# Fitting a helical minibinder to a DNA repair endonuclease

How do we cover exposed aromatic rings while also satisfying the charges and loop backbone around them? That is the problem posed by this site on the DNA mismatch endonuclease of very short patch repair from Erythrobacter sp. EC-HK427.

Here is the target: MSGIRDRDTAPEMLIRSGLHRMGFRYRLHDKKLPGRPDLVFPSRRAAIEVRGCFWHGHDCNLFRWPGTRPEFWRRKISTNIARDARNRNALLNAGWRLAEVWECQLKGRERQALEPVLQQLREFLEGDARHLVLGKDRTVDSHI

And here is our starting lead, a 63-residue minibinder: MDEEDREVFKEEAIEILQRVKDDEAKEILKEKYEKFLSAEGDDEEAMEIFEEMYRIFMEDAEQ

Backbone model:
């Protein structure tokens, strides 16, 4: 992949193609699991979510509350945050391991190089950690 | 996505287009805005395009 195309590539696709290149195989958007995680590794009982910082209201440099219609945006994004928490808890309670990768890990001024991000995901997949968050982990039910 | 949601997304997209600084980013955002408008009846596509527009806008603010 050229460096120019990697800059244009959505975070989910960077993770998918990177892990596939490392030899991992996965299912996409498994509808039977809470939240239909982006990548599902059944033999490892693991899932990876790649979260957009805007729609999920991440406390980072890629999110600012939109200037138009502030009540609408607060309700819309807060609903997503609550749904994320419910889906995460449901997955973990059902015995799945979960890694969450925030968009700001791969885009913007605070981005990491792709290969270190992929290595952390490899270690998660090959190990036994229950929950991994790449990016600032948010407080459940914060006053956002 | 109902009509009210889509109108609010459109309002914010227009604001983004007005505020983006880099000329190249602005041209890309204009193209995505046209695709957003053309995604009538496909809520997932429209939301995906909007998310891409917002990310480009935030990256512009950091560049």
């Amino acid at each position: 992949m050229s460096g120019i195309r990697d800059r244009d590539t959505a975070p989910e696709m960077l993770i998918r193609s990177g892990l596939h290149r490392m030899g991992f195989r996965y299912r996409l958007h498994d509808k039977k699991l809470p939240g239909r995680p982006d990548l599902v590794f059944p033999s490892r009982r693991a899932a990876i979510e790649v979260r957009g910082c805007f729609w999920h209201g991440h406390d980072c440099n890629l999110f600012r509350w939109p200037g138009t219609r502030p009540e609408f945006w607060r309700r819309k994004i807060s609903t997503n945050i609550a749904r994320d928490a419910r889906n995460r808890n449901a997955l973990l309670n059902a015995g799945w391991r979960l890694a969450e990768v925030w968009e700001c890990q791969l885009k913007g001024r605070e981005r990491q190089a792709l290969e270190p991000v992929l290595q952390q995901l490899r270690e998660f997949l090959e190990g036994d950690a229950r929950h991994l968050v790449l990016g600032k982990d948010r407080t459940v039910d914060s006053h956002i | 996505m109902d009509e009210e949601d889509r109108e609010v997304f459109k309002e914010e997209a227009i604001e983004i287009l007005q505020r983006v600084k880099d000329d190249e980013a602005k041209e890309i955002l204009k193209e995505k805005y046209e695709k957003f408008l053309s995604a009538e009846g496909d809520d997932e596509e429209a939301m995906e395009i909007f998310e891409e527009m917002y990310r480009i806008f935030m990256e512009d603010a950091e560049q």

Every structure and every effect on binding comes from computation, not from experiment. Each mutant is built on the current lead and compared with it, and only improvements are carried forward.

## The aromatic patch and its rim

E4V with F50Y is predicted to weaken binding greatly. Binder Glu4 has no steady partner, while Phe50, on helix 3, rests against the target's Phe54, Trp55 and Trp73. The mutant cannot be placed reliably. A hydroxyl may be unwelcome among those rings, but we cannot separate the two replacements.

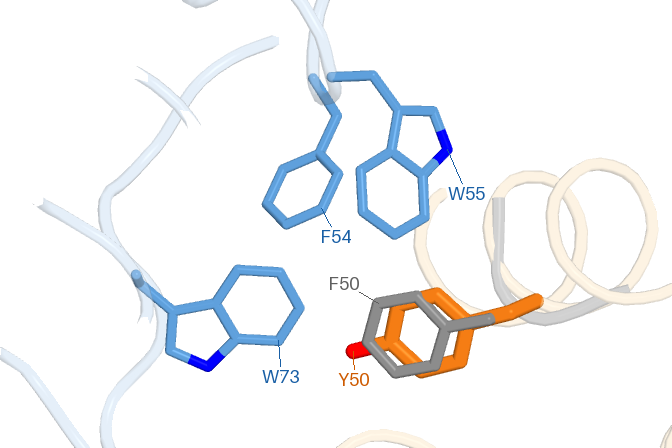
F50Y is shown with the old side chain gray, the new one orange, and target Phe54, Trp55 and Trp73 blue. Throughout, dashed lines are the polar contacts of just the one model drawn; only those that persist from model to model count as bonds in the text.

The D5N, E12R mutant is modelled to bind far less tightly than the current lead. On helix 1, Asp5 pairs with target Lys76, and Glu12 hydrogen-bonds to target Thr68. Removing both acids plausibly undoes these links, though the mutant's pose is uncertain.

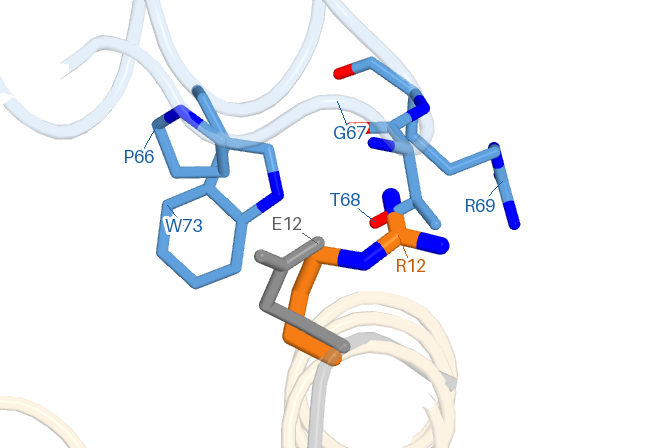
E12R is laid onto the earlier pose, beside target Pro66, Thr68 and Trp73.

With V8Q and F50M, the binder is expected to bind much less avidly. Its Val8 normally lies against target Arg69, Phe72 and Trp73. No dependable pose emerges; either polarity at position 8 or the missing ring at 50 could be responsible.

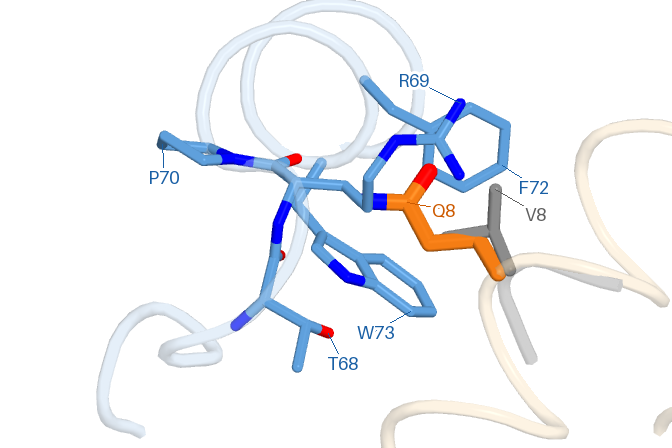
V8Q is overlaid on the earlier pose, near target Arg69, Phe72 and Trp73.

## Along helix 3

The M47K mutant's affinity is estimated to be close to the current lead's. Lysine, like methionine, leans on target Trp55 and hydrogen-bonds to it through the binder backbone, which may explain the tolerance.

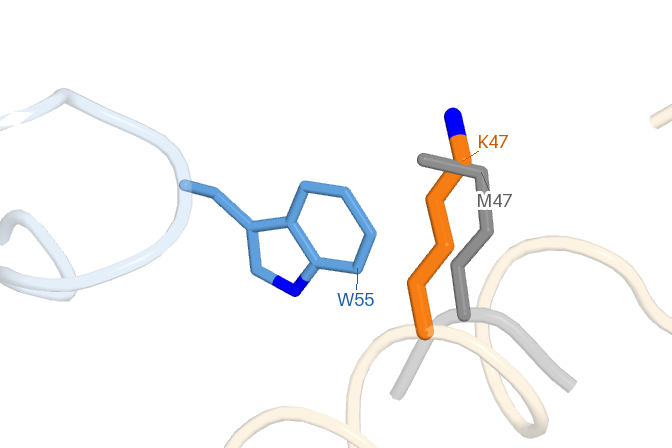
M47K appears beside target Trp55.

Y54V against the current lead: weaker, by prediction. Valine still touches target Phe54 but loses tyrosine's hydrogen bond to the backbone of target Arg64. This short, branched side chain probably also fills the space less well.

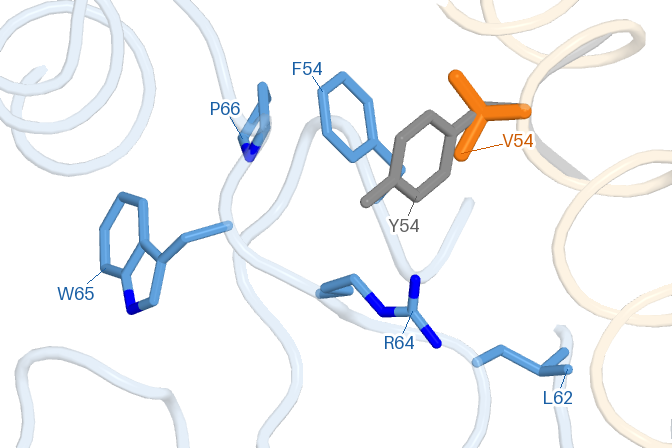
Y54V is shown with target Phe54, Arg64 and Pro66.

E51Q strengthens computed binding. Glutamine keeps the contact with target Trp55 and adds target Gly52. A neutral amide probably sits more comfortably than an acid near target Glu103. This mutant becomes the current lead.

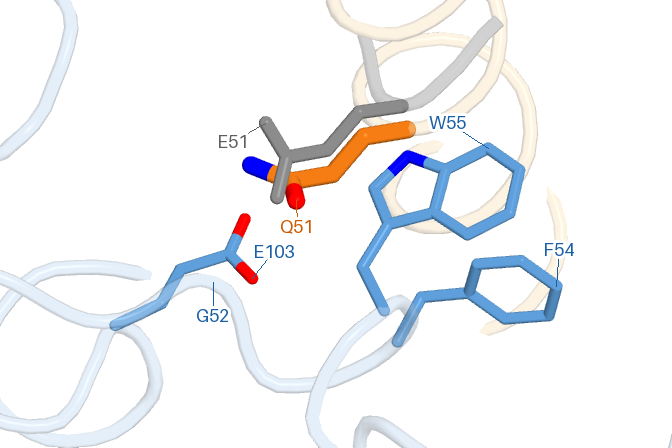
E51Q appears among target Gly52, Trp55 and Glu103.

The M58V, E59I mutant is predicted to bind about as tightly as the current lead. Valine preserves packing on target Leu62 and Arg64. Isoleucine gives up a hydrogen bond to the backbone of target Gly108 but reaches Leu62, so gains and losses may cancel.

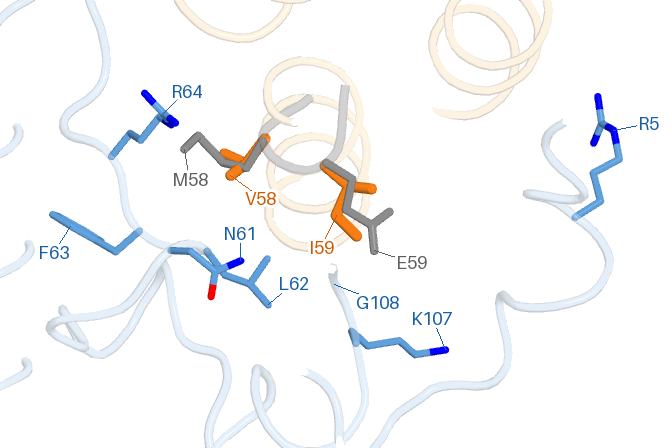
M58V and E59I are shown with target Leu62, Arg64 and Gly108.

With F50Y and R55K, we expect far less avid binding. Binder Arg55 forms a salt bridge with target Glu103, but without a trustworthy pose we cannot tell whether lysine does. F50Y now figures in two large losses, making it a suspect, though neither isolates it.

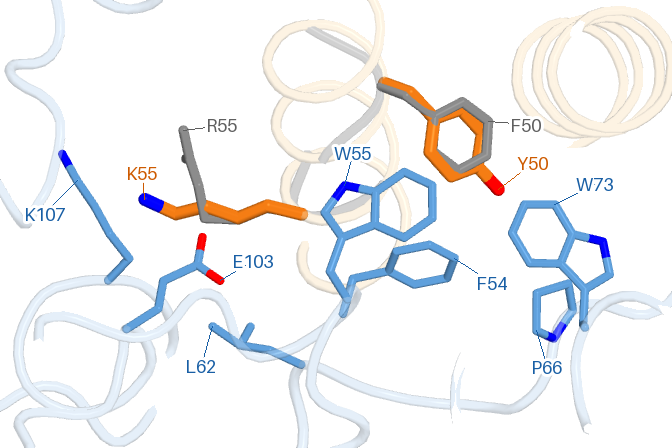
F50Y and R55K are laid onto the earlier pose, with target Phe54, Trp55, Trp73 and Glu103.

## Around the target's Pro66 loop and neighboring helix

The E12R mutant's affinity is estimated to be far below the current lead's. Binder Glu12 hydrogen-bonds to both the side chain and backbone of target Thr68, and touches target Pro66 and Trp73. Arginine keeps only the Trp73 contact. The replacement stands alone here, so we can infer that this loop wants a hydrogen-bond acceptor.

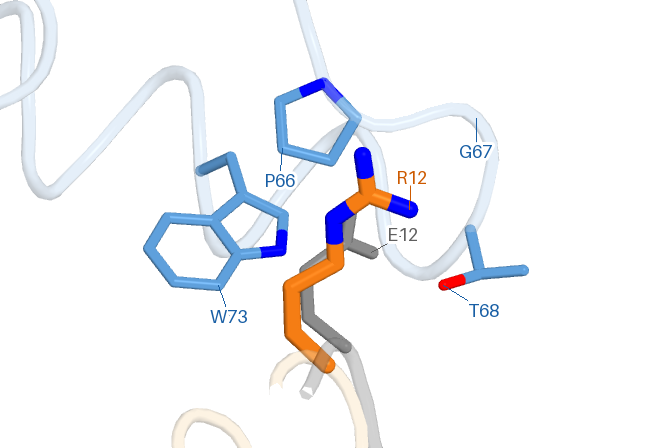
E12R appears beside target Pro66, Gly67, Thr68 and Trp73.

Y54M plus M58T against the current lead: stronger, as modelled. Methionine loses the bond to the backbone of target Arg64 but spans target Phe54 and Pro66, while threonine still meets target Leu62 and Arg64. Recall valine at 54: reach may matter more there than the hydrogen bond. Neither replacement earns sole credit, and both go forward.

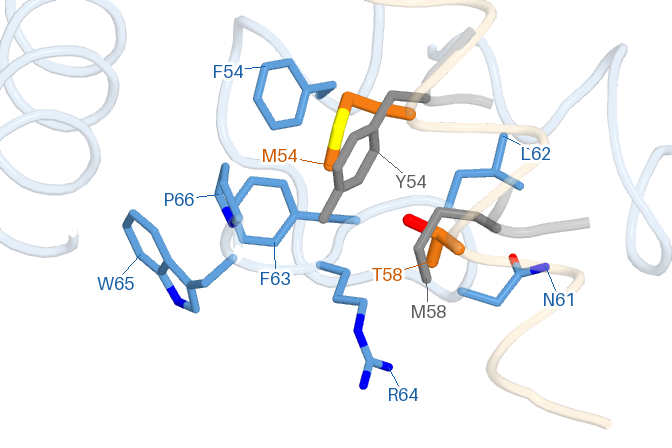
Y54M and M58T are shown with target Phe54, Leu62, Arg64 and Pro66.

D5R with V8K sharply weakens predicted binding. The original residues contact target Lys76 and Arg69, respectively, so two positive charges would now face two others. Repulsion is a reasonable guess, although the mutant has no convincing placement.

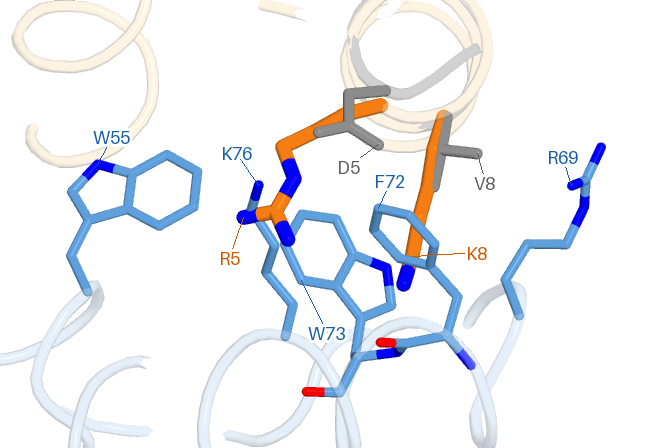
D5R and V8K are overlaid on the earlier pose, near target Arg69, Phe72 and Lys76.

## Between the target's Cys53 and Glu103

The F9I, R55Y mutant is computed to bind more tightly than the current lead. Isoleucine retains target Trp55 and Trp73 but lets go of Phe72. Tyrosine trades the salt bridge with target Glu103 for a hydrogen bond, bonds to the backbone of target Cys53, and adds packing on target Ile4, Cys53 and Phe54. Binder Gln51 also gains a bond to the target backbone. The contacts point toward tyrosine, but the replacements arrive together, and both join the current lead.

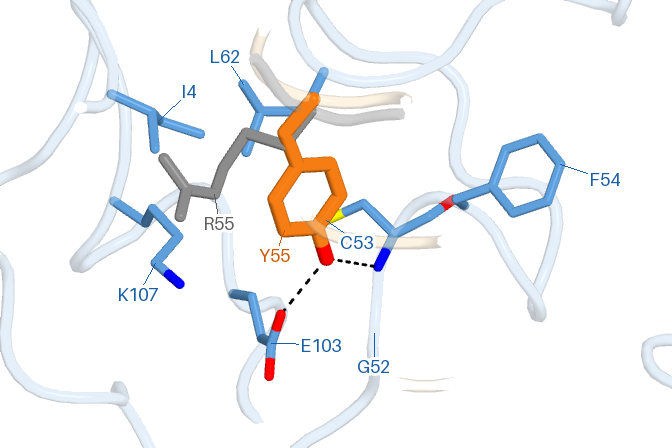
R55Y appears among target Ile4, Cys53, Phe54 and Glu103.

With A25R and Q51F, the binder is expected to bind much less avidly. Position 25, on helix 2, has no steady contact before or after. Binder Gln51 by now hydrogen-bonds to target Glu103 and the backbone of target Phe54 and Trp55. Phenylalanine keeps some packing but none of those bonds, which likely explains the loss.

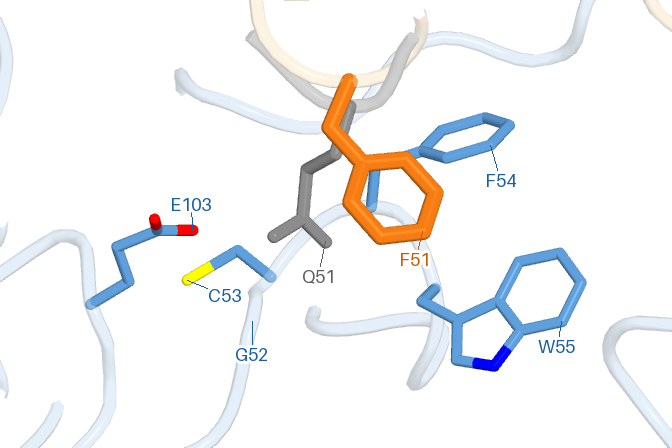
Q51F is shown with target Phe54, Trp55 and Glu103.

## The two ends of the interface

For T58W with E59L, estimated affinity is far lower than the current lead's. Tryptophan adds a contact with target Phe54. However, binder Glu59 now hydrogen-bonds to target Asn61 and Arg109, whereas leucine touches only target Ile4. Lost polar links and added bulk may both contribute.

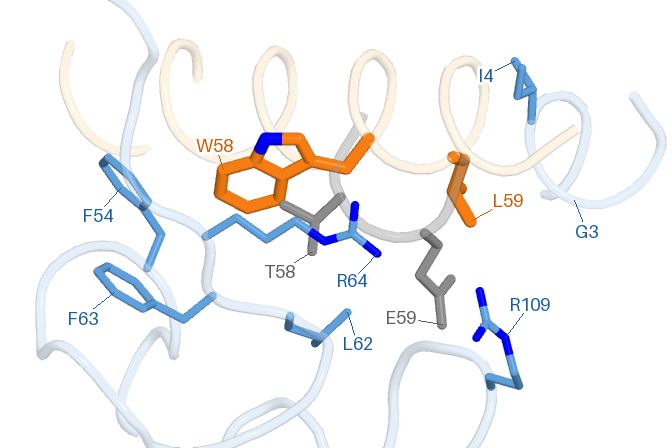
T58W and E59L appear with target Ile4, Phe54, Leu62 and Arg109.

D5E plus V8A against the current lead: equivalent, by prediction. Glutamate preserves the salt bridge to target Lys76, and alanine still meets target Arg69, Phe72 and Trp73. An acid and a small nonpolar group seem to suffice here.

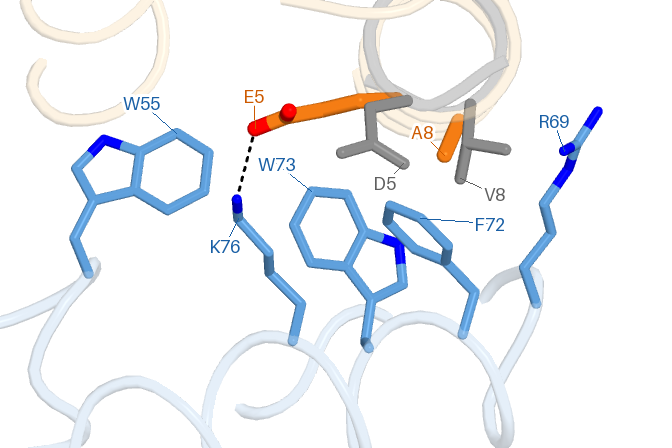
D5E and V8A are shown with target Arg69, Phe72, Trp73 and Lys76.

A25S with E59L weakens modelled binding. Neither new side chain holds a steady contact, so binder Glu59's links to target Asn61, Leu62, Gly108 and Arg109 disappear. Since position 25 has no partner to lose, leucine is the likelier cause.

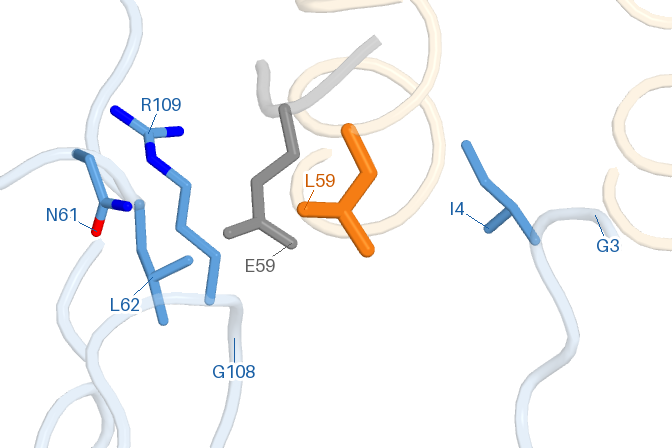
E59L appears with target Asn61, Leu62, Gly108 and Arg109.

## Helix 2 and the periphery

The I28P, A61Q mutant is predicted to bind about as tightly as the current lead. Binder Ile28 only grazes target Arg5 and Asp6, and proline makes no lasting contact; glutamine settles against target Arg64. Proline usually disturbs a helix, and the contacts do not explain its tolerance here.

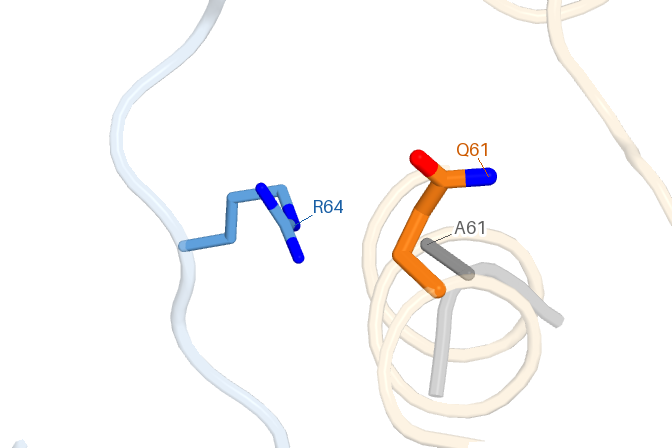
A61Q is shown beside target Arg64.

With E31I, the binder is expected to bind much as before. Isoleucine removes a negative charge near target Asp6 and finds no partner of its own, suggesting that this repulsion costs little.

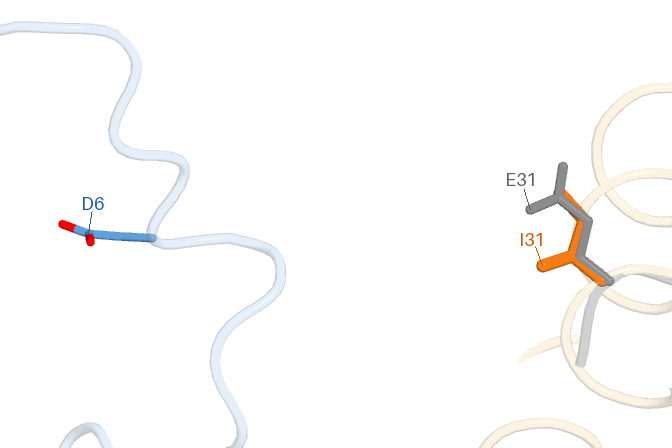
E31I appears with target Asp6.

## The whole interface

The best design carries F9I, E51Q, Y54M, R55Y and M58T, and is predicted to bind far better than the start, in a confidently modelled pose.

Its sequence is: MDEEDREVIKEEAIEILQRVKDDEAKEILKEKYEKFLSAEGDDEEAMEIFQEMMYIFTEDAEQ

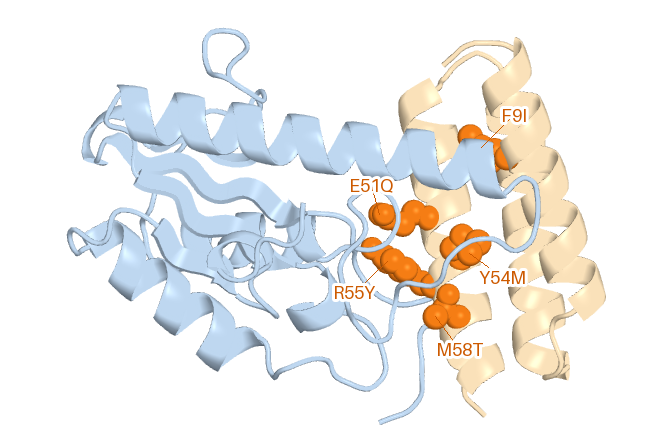
The final complex shows the target in pale blue and the binder in pale orange, with side chains changed from the start as orange spheres.

So what does this target want? The predictions favor nonpolar side chains over its aromatic patch: a small one at binder position 8, isoleucine at 9, phenylalanine at 50 and a long one such as methionine at 54. Around them, they favor an acid at 5, glutamate at 12 for the target's Thr68 loop, and neutral hydrogen-bonding groups, Gln51 and Tyr55, facing target Glu103 and nearby backbone. Toward the end of helix 3, they favor modest size at 58 and, in this final setting, glutamate at 59.

The same predictions argue against arginine at 12 and valine at 54. Less directly, through paired replacements, they discourage positive charge at 5 and 8, tyrosine or methionine at 50, phenylalanine at 51 and leucine at 59. Binder positions 31, 47 and 61 appear to leave more freedom.